# Mutating a nanobody against a DUF1249 protein

The target is a DUF1249 domain-containing protein from the Terrabacteria group.

Target sequence: MAPTINERIFRKLERVIGELSDIPAYMKFEAHGFMDLGVDKLYGDEESITIALSHYFKQNGDMVPDPDMEVRIYPQMKMAEALTYQDSFGYQQVYLTPSQVNLKAKKDLNAFLNHWLSNIIEQGFERSGGNDDEL

Starting nanobody, numbered sequentially along the chain: QVQLQESGGGLVQAGGSLRLSCAASGTISRFHIVGWYRQAPGKERELVAGIYRGGYTKYADSVKSRFTISRDNAKNTVYLQMNSLKPEDTAVYYCAARVRLGDDPDYWGQGTQVTVSS

Modelled complex:
Amino acid sequence: MAPTINERIFRKLERVIGELSDIPAYMKFEAHGFMDLGVDKLYGDEESITIALSHYFKQNGDMVPDPDMEVRIYPQMKMAEALTYQDSFGYQQVYLTPSQVNLKAKKDLNAFLNHWLSNIIEQGFERSGGNDDEL
Amino acid sequence: QVQLQESGGGLVQAGGSLRLSCAASGTISRFHIVGWYRQAPGKERELVAGIYRGGYTKYADSVKSRFTISRDNAKNTVYLQMNSLKPEDTAVYYCAARVRLGDDPDYWGQGTQVTVSS
Repeated sequence: MAPTINERIFRKLERVIGELSDIPAYMKFEAHGFMDLGVDKLYGDEESITIALSHYFKQNGDMVPDPDMEVRIYPQMKMAEALTYQDSFGYQQVYLTPSQVNLKAKKDLNAFLNHWLSNIIEQGFERSGGNDDEL
Repeated sequence: QVQLQESGGGLVQAGGSLRLSCAASGTISRFHIVGWYRQAPGKERELVAGIYRGGYTKYADSVKSRFTISRDNAKNTVYLQMNSLKPEDTAVYYCAARVRLGDDPDYWGQGTQVTVSS
């Protein structure tokens, strides 16, 4: 059976950031010639961990997202899904409420995240800086 | 053009309390880390407290249990509640933000003076 898009996203996230069942508060990844990749842990419980995966660039002294995506990870199920997308032009979300889903956004954002992670892998991002207990 | 503006500094007697505010002109909830640094005369600037994007917090040992960092995303503001103040806490306090990992924050405020008298 071919993996689902959510299973593919999970596997690609593992290749980029490593073990997904225990994510620190913050991680940075670098690849020469590309914007730094940031991973922020936003929330976690027994079932899932939510992160923000982001690139930012500096424009006129401001840090501008390009993009910033919230992603929910289900370590036991080995699946992950896109939740939100933000850039300088706009904002999209998959779940309007816990029970109300935007099906077009769900399809589009998961497809985007899957391709974005492939680009990240191809570009050779590696973890930099220290662990998250250094300020 | 993200700008950070501190307020709430002043003169207080030992054992007293102050609350510092750091208002941002940009979206503070998306910064990886926002925190407070302080610099006493003749000393190097040191980290006091930080709050991560996800709400996790870190404190210098010298202020642990006396200081509390918090954030109000709707007001784009980070706070430092300082209780049981000591003369050793006398310093200029700076709000600072890191959008990326690195040794130095990407944005700094101008600083606010806190003076604790005996």

All structures and binding effects here come from computed models of the complex, not from measurements.

## Design 1: G54P and G102Q

Pairing G54P in CDR2 with G102Q in CDR3 ranks worse than the starting nanobody. G54 lies at the fringe of target K41 and L42, and G102 grazes target K28. The mutant docks differently, with P54 against target Y56 and Q102 just reaching target S88. Either loop may need the backbone freedom of glycine, but the two effects cannot be separated.

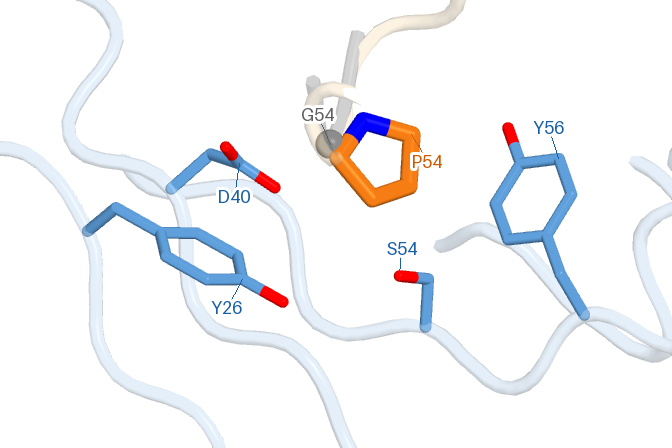
G54P near target Y26, D40, S54 and Y56, with the old binder overlaid on the new pose (old side chain gray, new one orange, target residues blue). Only one of the repeated predictions is pictured each time, with dashes for its possible hydrogen bonds; the text follows the consensus of the predictions, so the two can differ.

## Design 2: G54S and K58G

With G54S and K58G in CDR2, predicted binding is sharply reduced. Both original residues make only marginal contact, G54 with target K41 and L42, and binder K58 with target D132 and D133. The mutant has no reliable pose, so its contacts offer no explanation. The starting nanobody remains the running best.

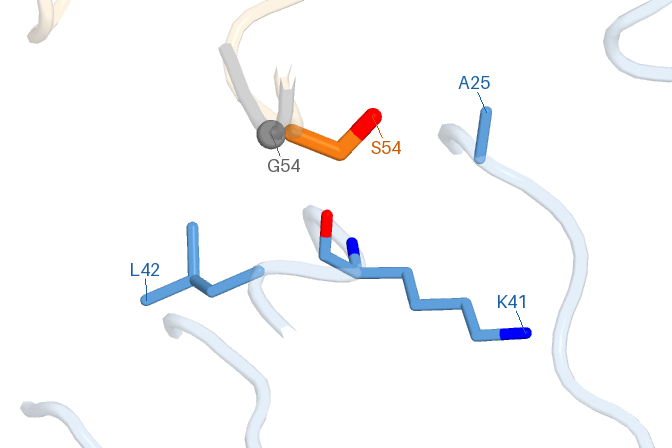
G54S overlaid on the earlier pose, beside target A25, K41 and L42.

## Design 3: G50Y and L101G

G50Y in CDR2 and L101G in CDR3 together improve predicted binding, and both are carried forward. Y50 rests against the target's C-terminal L135, which glycine hardly reaches. L101 lies against target Y26 and K28 and makes a backbone hydrogen bond to K28, whereas G101 only skims Y26. Binder R98 also loses its hydrogen bond to the target L135 backbone. The gain could come from the added packing or a more flexible CDR3.

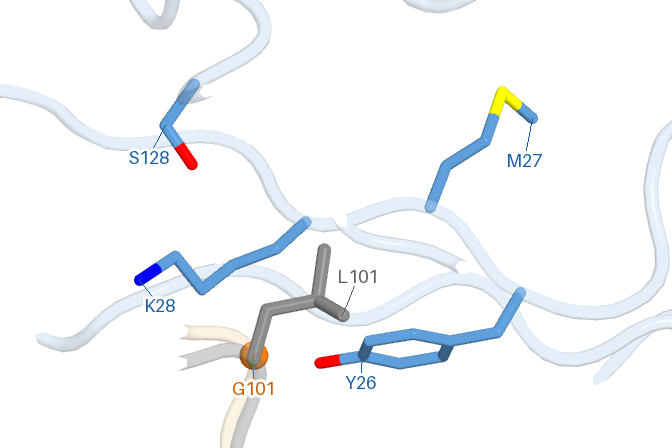
L101G beside target Y26, M27, K28 and S128.

## Design 4: D103Y

The CDR3 mutation D103Y ranks far worse than the running best. D103 has no persistent target contact here, and the tyrosine variant cannot be placed reliably, so contacts do not account for the drop.

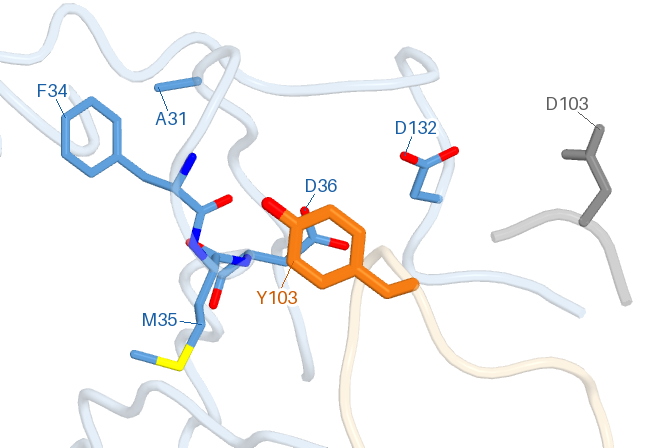
D103Y overlaid on the earlier pose, with target A31, F34, M35, D36 and D132.

## Design 5: G101D

G101D leaves predicted binding essentially unchanged and is not kept. Glycine's faint contact with target Y26 gives way to similarly faint ones with target D36, K58 and M63. This CDR3 position seems able to accept a short, charged side chain that stays loosely engaged.

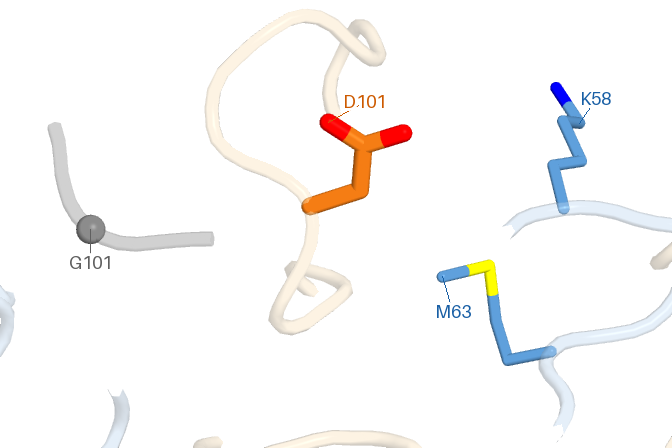
G101D near target K58 and M63, with the old binder overlaid on the new pose.

## Design 6: D103L

By the model, D103L makes the nanobody much less likely to bind. Again no steady contact is removed, yet no dependable pose emerges. Leucine and tyrosine both replace a small acidic group with neutral bulk, which suggests that aspartate's charge or its influence on loop shape matters.

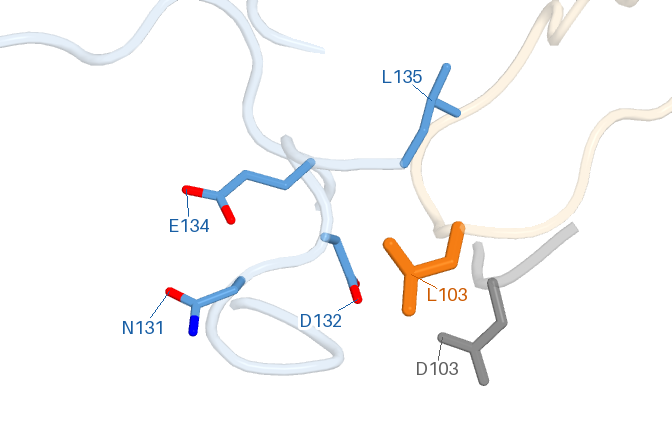
D103L overlaid on the earlier pose, with target N131, D132, E134 and L135.

## Design 7: R30K

R30K in CDR1 ranks better and becomes the running best. Arginine only brushes target Y56 and P65, and lysine only brushes target Y56 and D68. Lysine keeps the positive charge in a smaller group, which may suit the neighborhood of acidic D68, but such light contacts do not establish a cause.

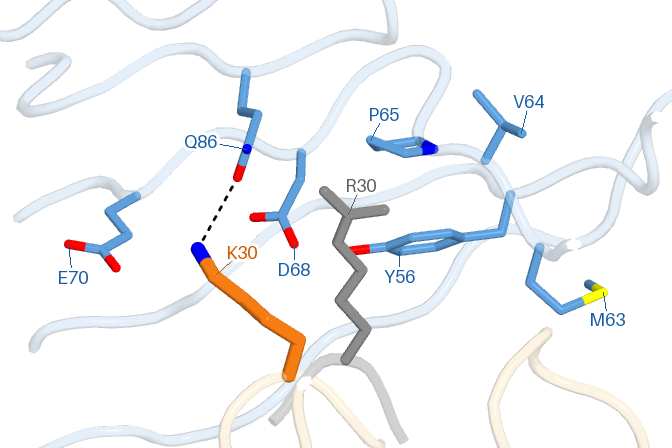
R30K among target Y56, M63, P65, D68, E70 and Q86.

## Design 8: Y50G

The reversion Y50G is predicted to stabilize the complex and is carried forward. Position 50 gives up its packing on target L135, but binder I33 now lies against that leucine and framework Y37 hydrogen-bonds to its backbone. Binder Q1 gains contact with target G61, while G101 loses a backbone hydrogen bond to target Y26.

Removing the ring plausibly lets the target's tail settle against the nanobody. It also points to L101G as the helpful half of design 3, although R30K has since changed the background.

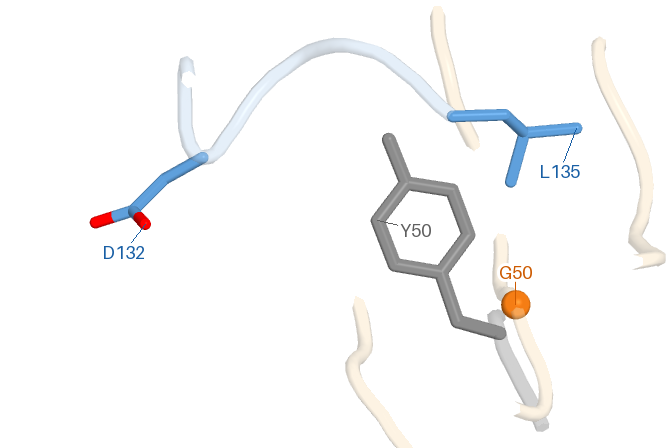
Y50G beside target D132 and L135.

## Design 9: R98S and G101L

With R98S and G101L in CDR3, the modelled interface deteriorates greatly. R98 lies against target Y26 and L135 and hydrogen-bonds to the L135 backbone, while serine holds no lasting contact. L101 gains packing on target K28 and G38 and a backbone hydrogen bond to K28, but binder G102 loses its own bond to K28. Binder L47 also parts from target E134, and R100 from target Y56. The losses appear to outweigh the gains, though either mutation could be responsible.

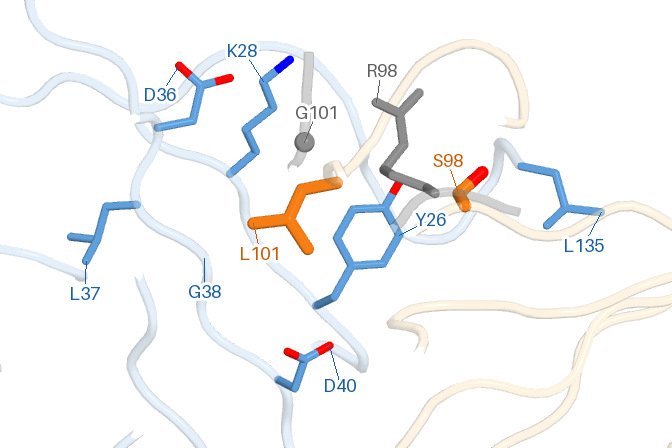
G101L and R98S with target Y26, K28, D36, G38, D40 and L135.

## Design 10: G50P and R53H

The CDR2 pair G50P and R53H ranks far worse. R53 forms salt bridges with target D40 and D68 and lies against D40 and L42. Histidine, shorter and mostly neutral, keeps none of this. P50, like glycine, scarcely meets target L135. In the shifted pose, binder K30 reaches target E70 and Y91, but H32 loses its packing on target Y26 and its hydrogen bond to target D40. The missing salt bridges are a likely cost, and proline may add another.

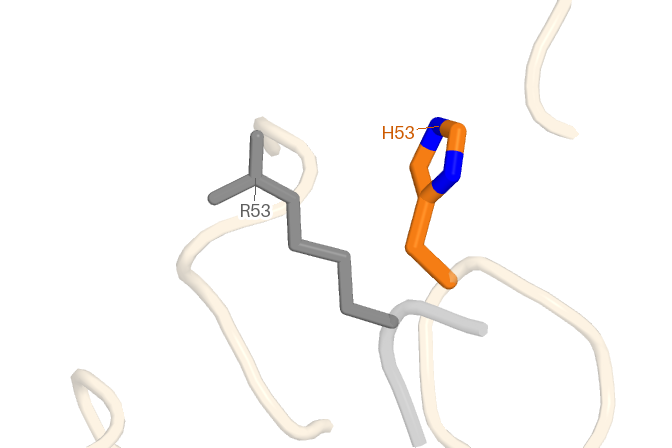
R53H with the old binder overlaid on the new pose and no target residue near enough to draw.

## Design 11: G50N and Y56W

Combining G50N and Y56W in CDR2 is predicted to destabilize the complex substantially. Binder Y56 sits on target A25 and K41, whereas the larger tryptophan sits on K41 and L42. N50 only grazes target E134 and L135. The pose moves, giving binder K58 a salt bridge with target D133 but separating H32 from target Y26 and I33 from target L135. Extra bulk at either site may drive that movement.

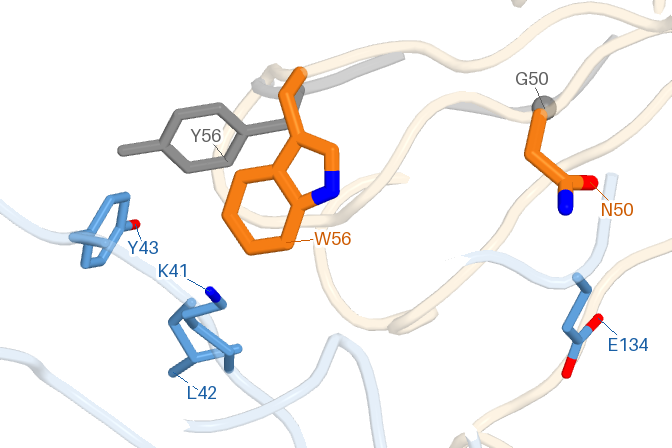
Y56W and G50N near target K41, L42, Y43 and E134, with the old binder overlaid on the new pose.

## Design 12: Y56S

Y56S greatly reduces predicted binding. Serine hardly reaches target A25 and loses the contact with target K41, and binder R98 comes away from target Y26. The tyrosine ring probably supplies a broad surface for the alanine methyl group and the lysine's hydrocarbon stem, which serine cannot match.

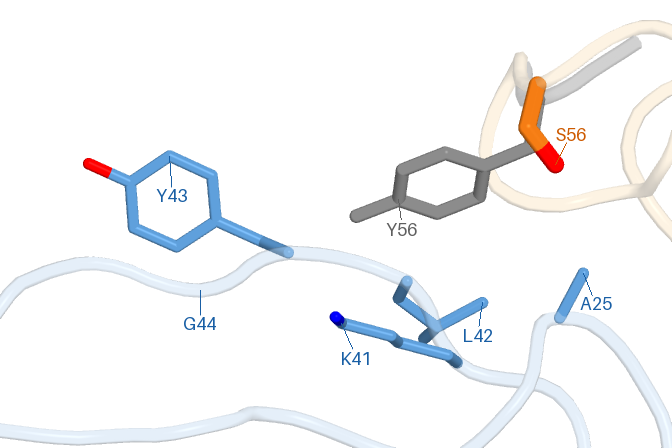
Y56S beside target A25, K41, L42, Y43 and G44.

## Design 13: G101P

G101P ranks far below the running best. Glycine only skirts target Y26, K28 and D36, while proline presses against target Y26, K28, G38 and Y56. New salt bridges join binder K30 to target D68 and R100 to target D36, but target D40 loses both its salt bridge with R53 and its packing with H32. A stiffer CDR3 may gain local contact at the expense of more valuable interactions elsewhere.

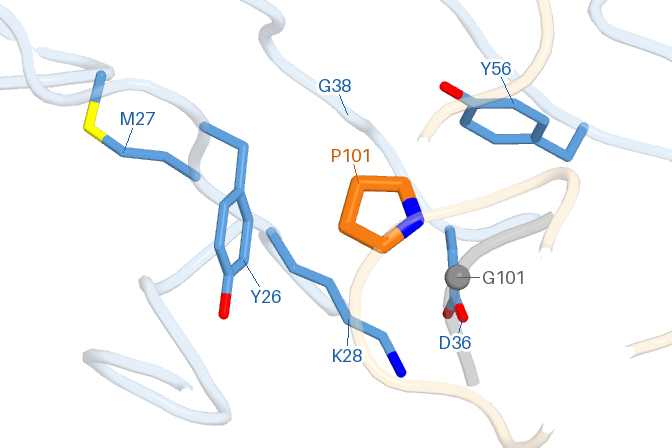
G101P among target Y26, M27, K28, D36, G38 and Y56.

## Design 14: P105M

The CDR3 mutation P105M makes binding much less likely in the model. Proline has only slight contact with target L135, and methionine has no steady partner. Elsewhere, binder Y37 loses its hydrogen bond to target L135, L47 leaves target E134, and R98 leaves target Y26. Proline's rigid ring may hold the loop in a shape that accommodates the target's tail.

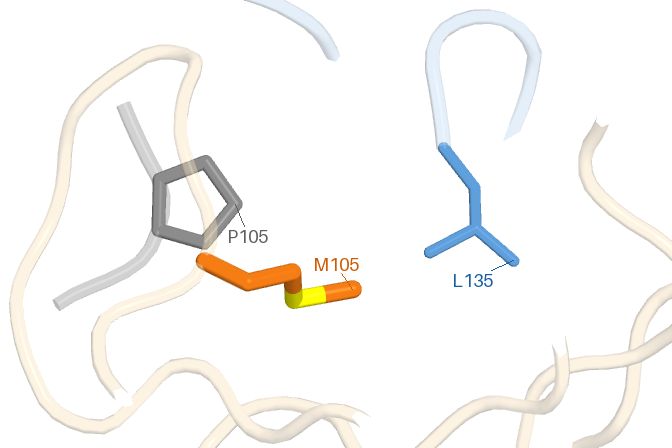
P105M beside target L135.

## Design 15: R98F and R100K

Predicted binding is reduced by R98F with R100K. F98 still lies against target L135, but its ring cannot donate arginine's hydrogen bond, and the contact with target Y26 goes. R100 spans target Y56, F57, K58 and M63, while lysine retains only M63. Binder G102 also loses its backbone hydrogen bonds to target K28 and D36. Arginine's flat, polar tip may matter at either position.

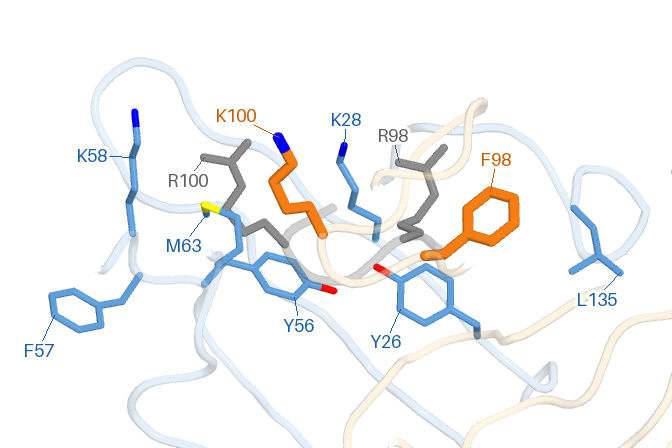
R100K and R98F with target Y26, K28, Y56, F57, K58, M63 and L135.

## Design 16: R98N

R98N ranks worse. Asparagine keeps the hydrogen bond to the target L135 backbone and removes a positive charge close to target K28. However, packing on target Y26 and L135 disappears, as do binder G102's backbone bonds to target K28 and D36. Arginine's reach seems to be worth more than relief from the charge repulsion.

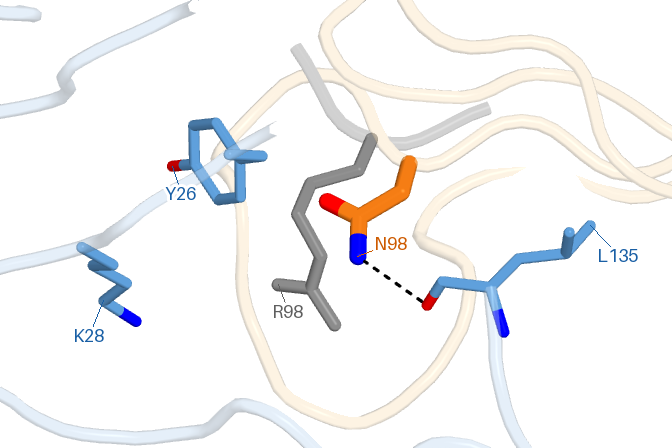
R98N beside target Y26, K28 and L135.

## Design 17: D103T

Under D103T, the modelled interface deteriorates severely. In the current running best, D103 forms a salt bridge with target K28, despite lying near acidic target E30. Threonine finds no stable partner, and binder Y107 loses its hydrogen bond to target G61 and its packing on target M63. The negative charge may help position the whole of CDR3.

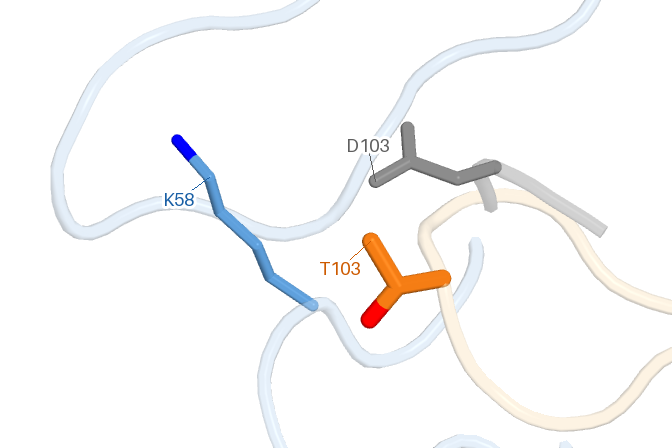
D103T near target K58, with the old binder overlaid on the new pose.

## Design 18: D103Q

D103Q is predicted to destabilize the complex strongly. Glutamine replaces the salt bridge to target K28 with no lasting contact. Binder G102 loses its bond to K28, R98 leaves target Y26 and L47 leaves target E134, although Y107 gains a hydrogen bond to target D62. Loss of charge is common to all four replacements at 103, but the salt bridge is probably not the whole reason, since designs 4 and 6 start from a model without it.

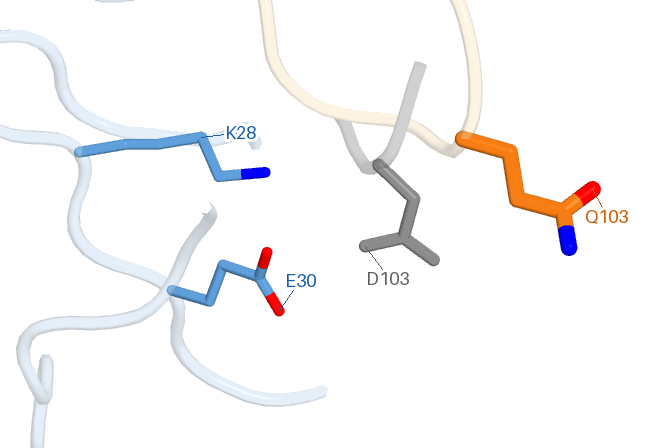
D103Q beside target K28 and E30.

## The overall best

Design 8 is the overall best. It differs from the starting nanobody by R30K and L101G, ranks far better, and has a confidently predicted interface.

Final sequence: QVQLQESGGGLVQAGGSLRLSCAASGTISKFHIVGWYRQAPGKERELVAGIYRGGYTKYADSVKSRFTISRDNAKNTVYLQMNSLKPEDTAVYYCAARVRGGDDPDYWGQGTQVTVSS

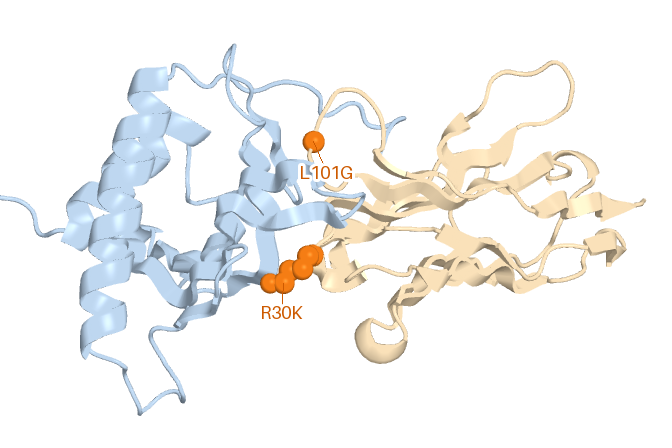
The final complex, with the target pale blue, the binder pale orange and side chains that differ from the start as orange spheres.

## What this target wants from a binder

The predictions favor a binder that covers the target's strands while leaving room for its C-terminal tail. On the strands, they favor complementary charges: binder R53 against target D40 and D68, and binder D103 against target K28. Aromatic side chains supply packing, with binder H32 on target Y26 and D40, Y52 on target A25 and Y26, and binder Y56 on target A25 and K41. At binder position 30, lysine is preferred to arginine.

In CDR3, the long R98 links target Y26 and L135, while V99, R100 and Y107 gather around target M63. The loop does well with glycine at 101, where aspartate is also tolerated, along with G102 for backbone hydrogen bonds and proline at 105. Glycine at 50 appears to leave space for target L135 to meet binder I33, Y37 and L47.

The predictions argue against neutralizing binder D103, shortening R98 or binder Y56, replacing P105, or putting proline at 101 or tyrosine at 50. Mutations at binder R53, G54, K58, R100 and G102 also rank lower, but only in pairs, so those warnings are less certain. Added contact at one position is not favored when it comes with losses around target D40 or L135.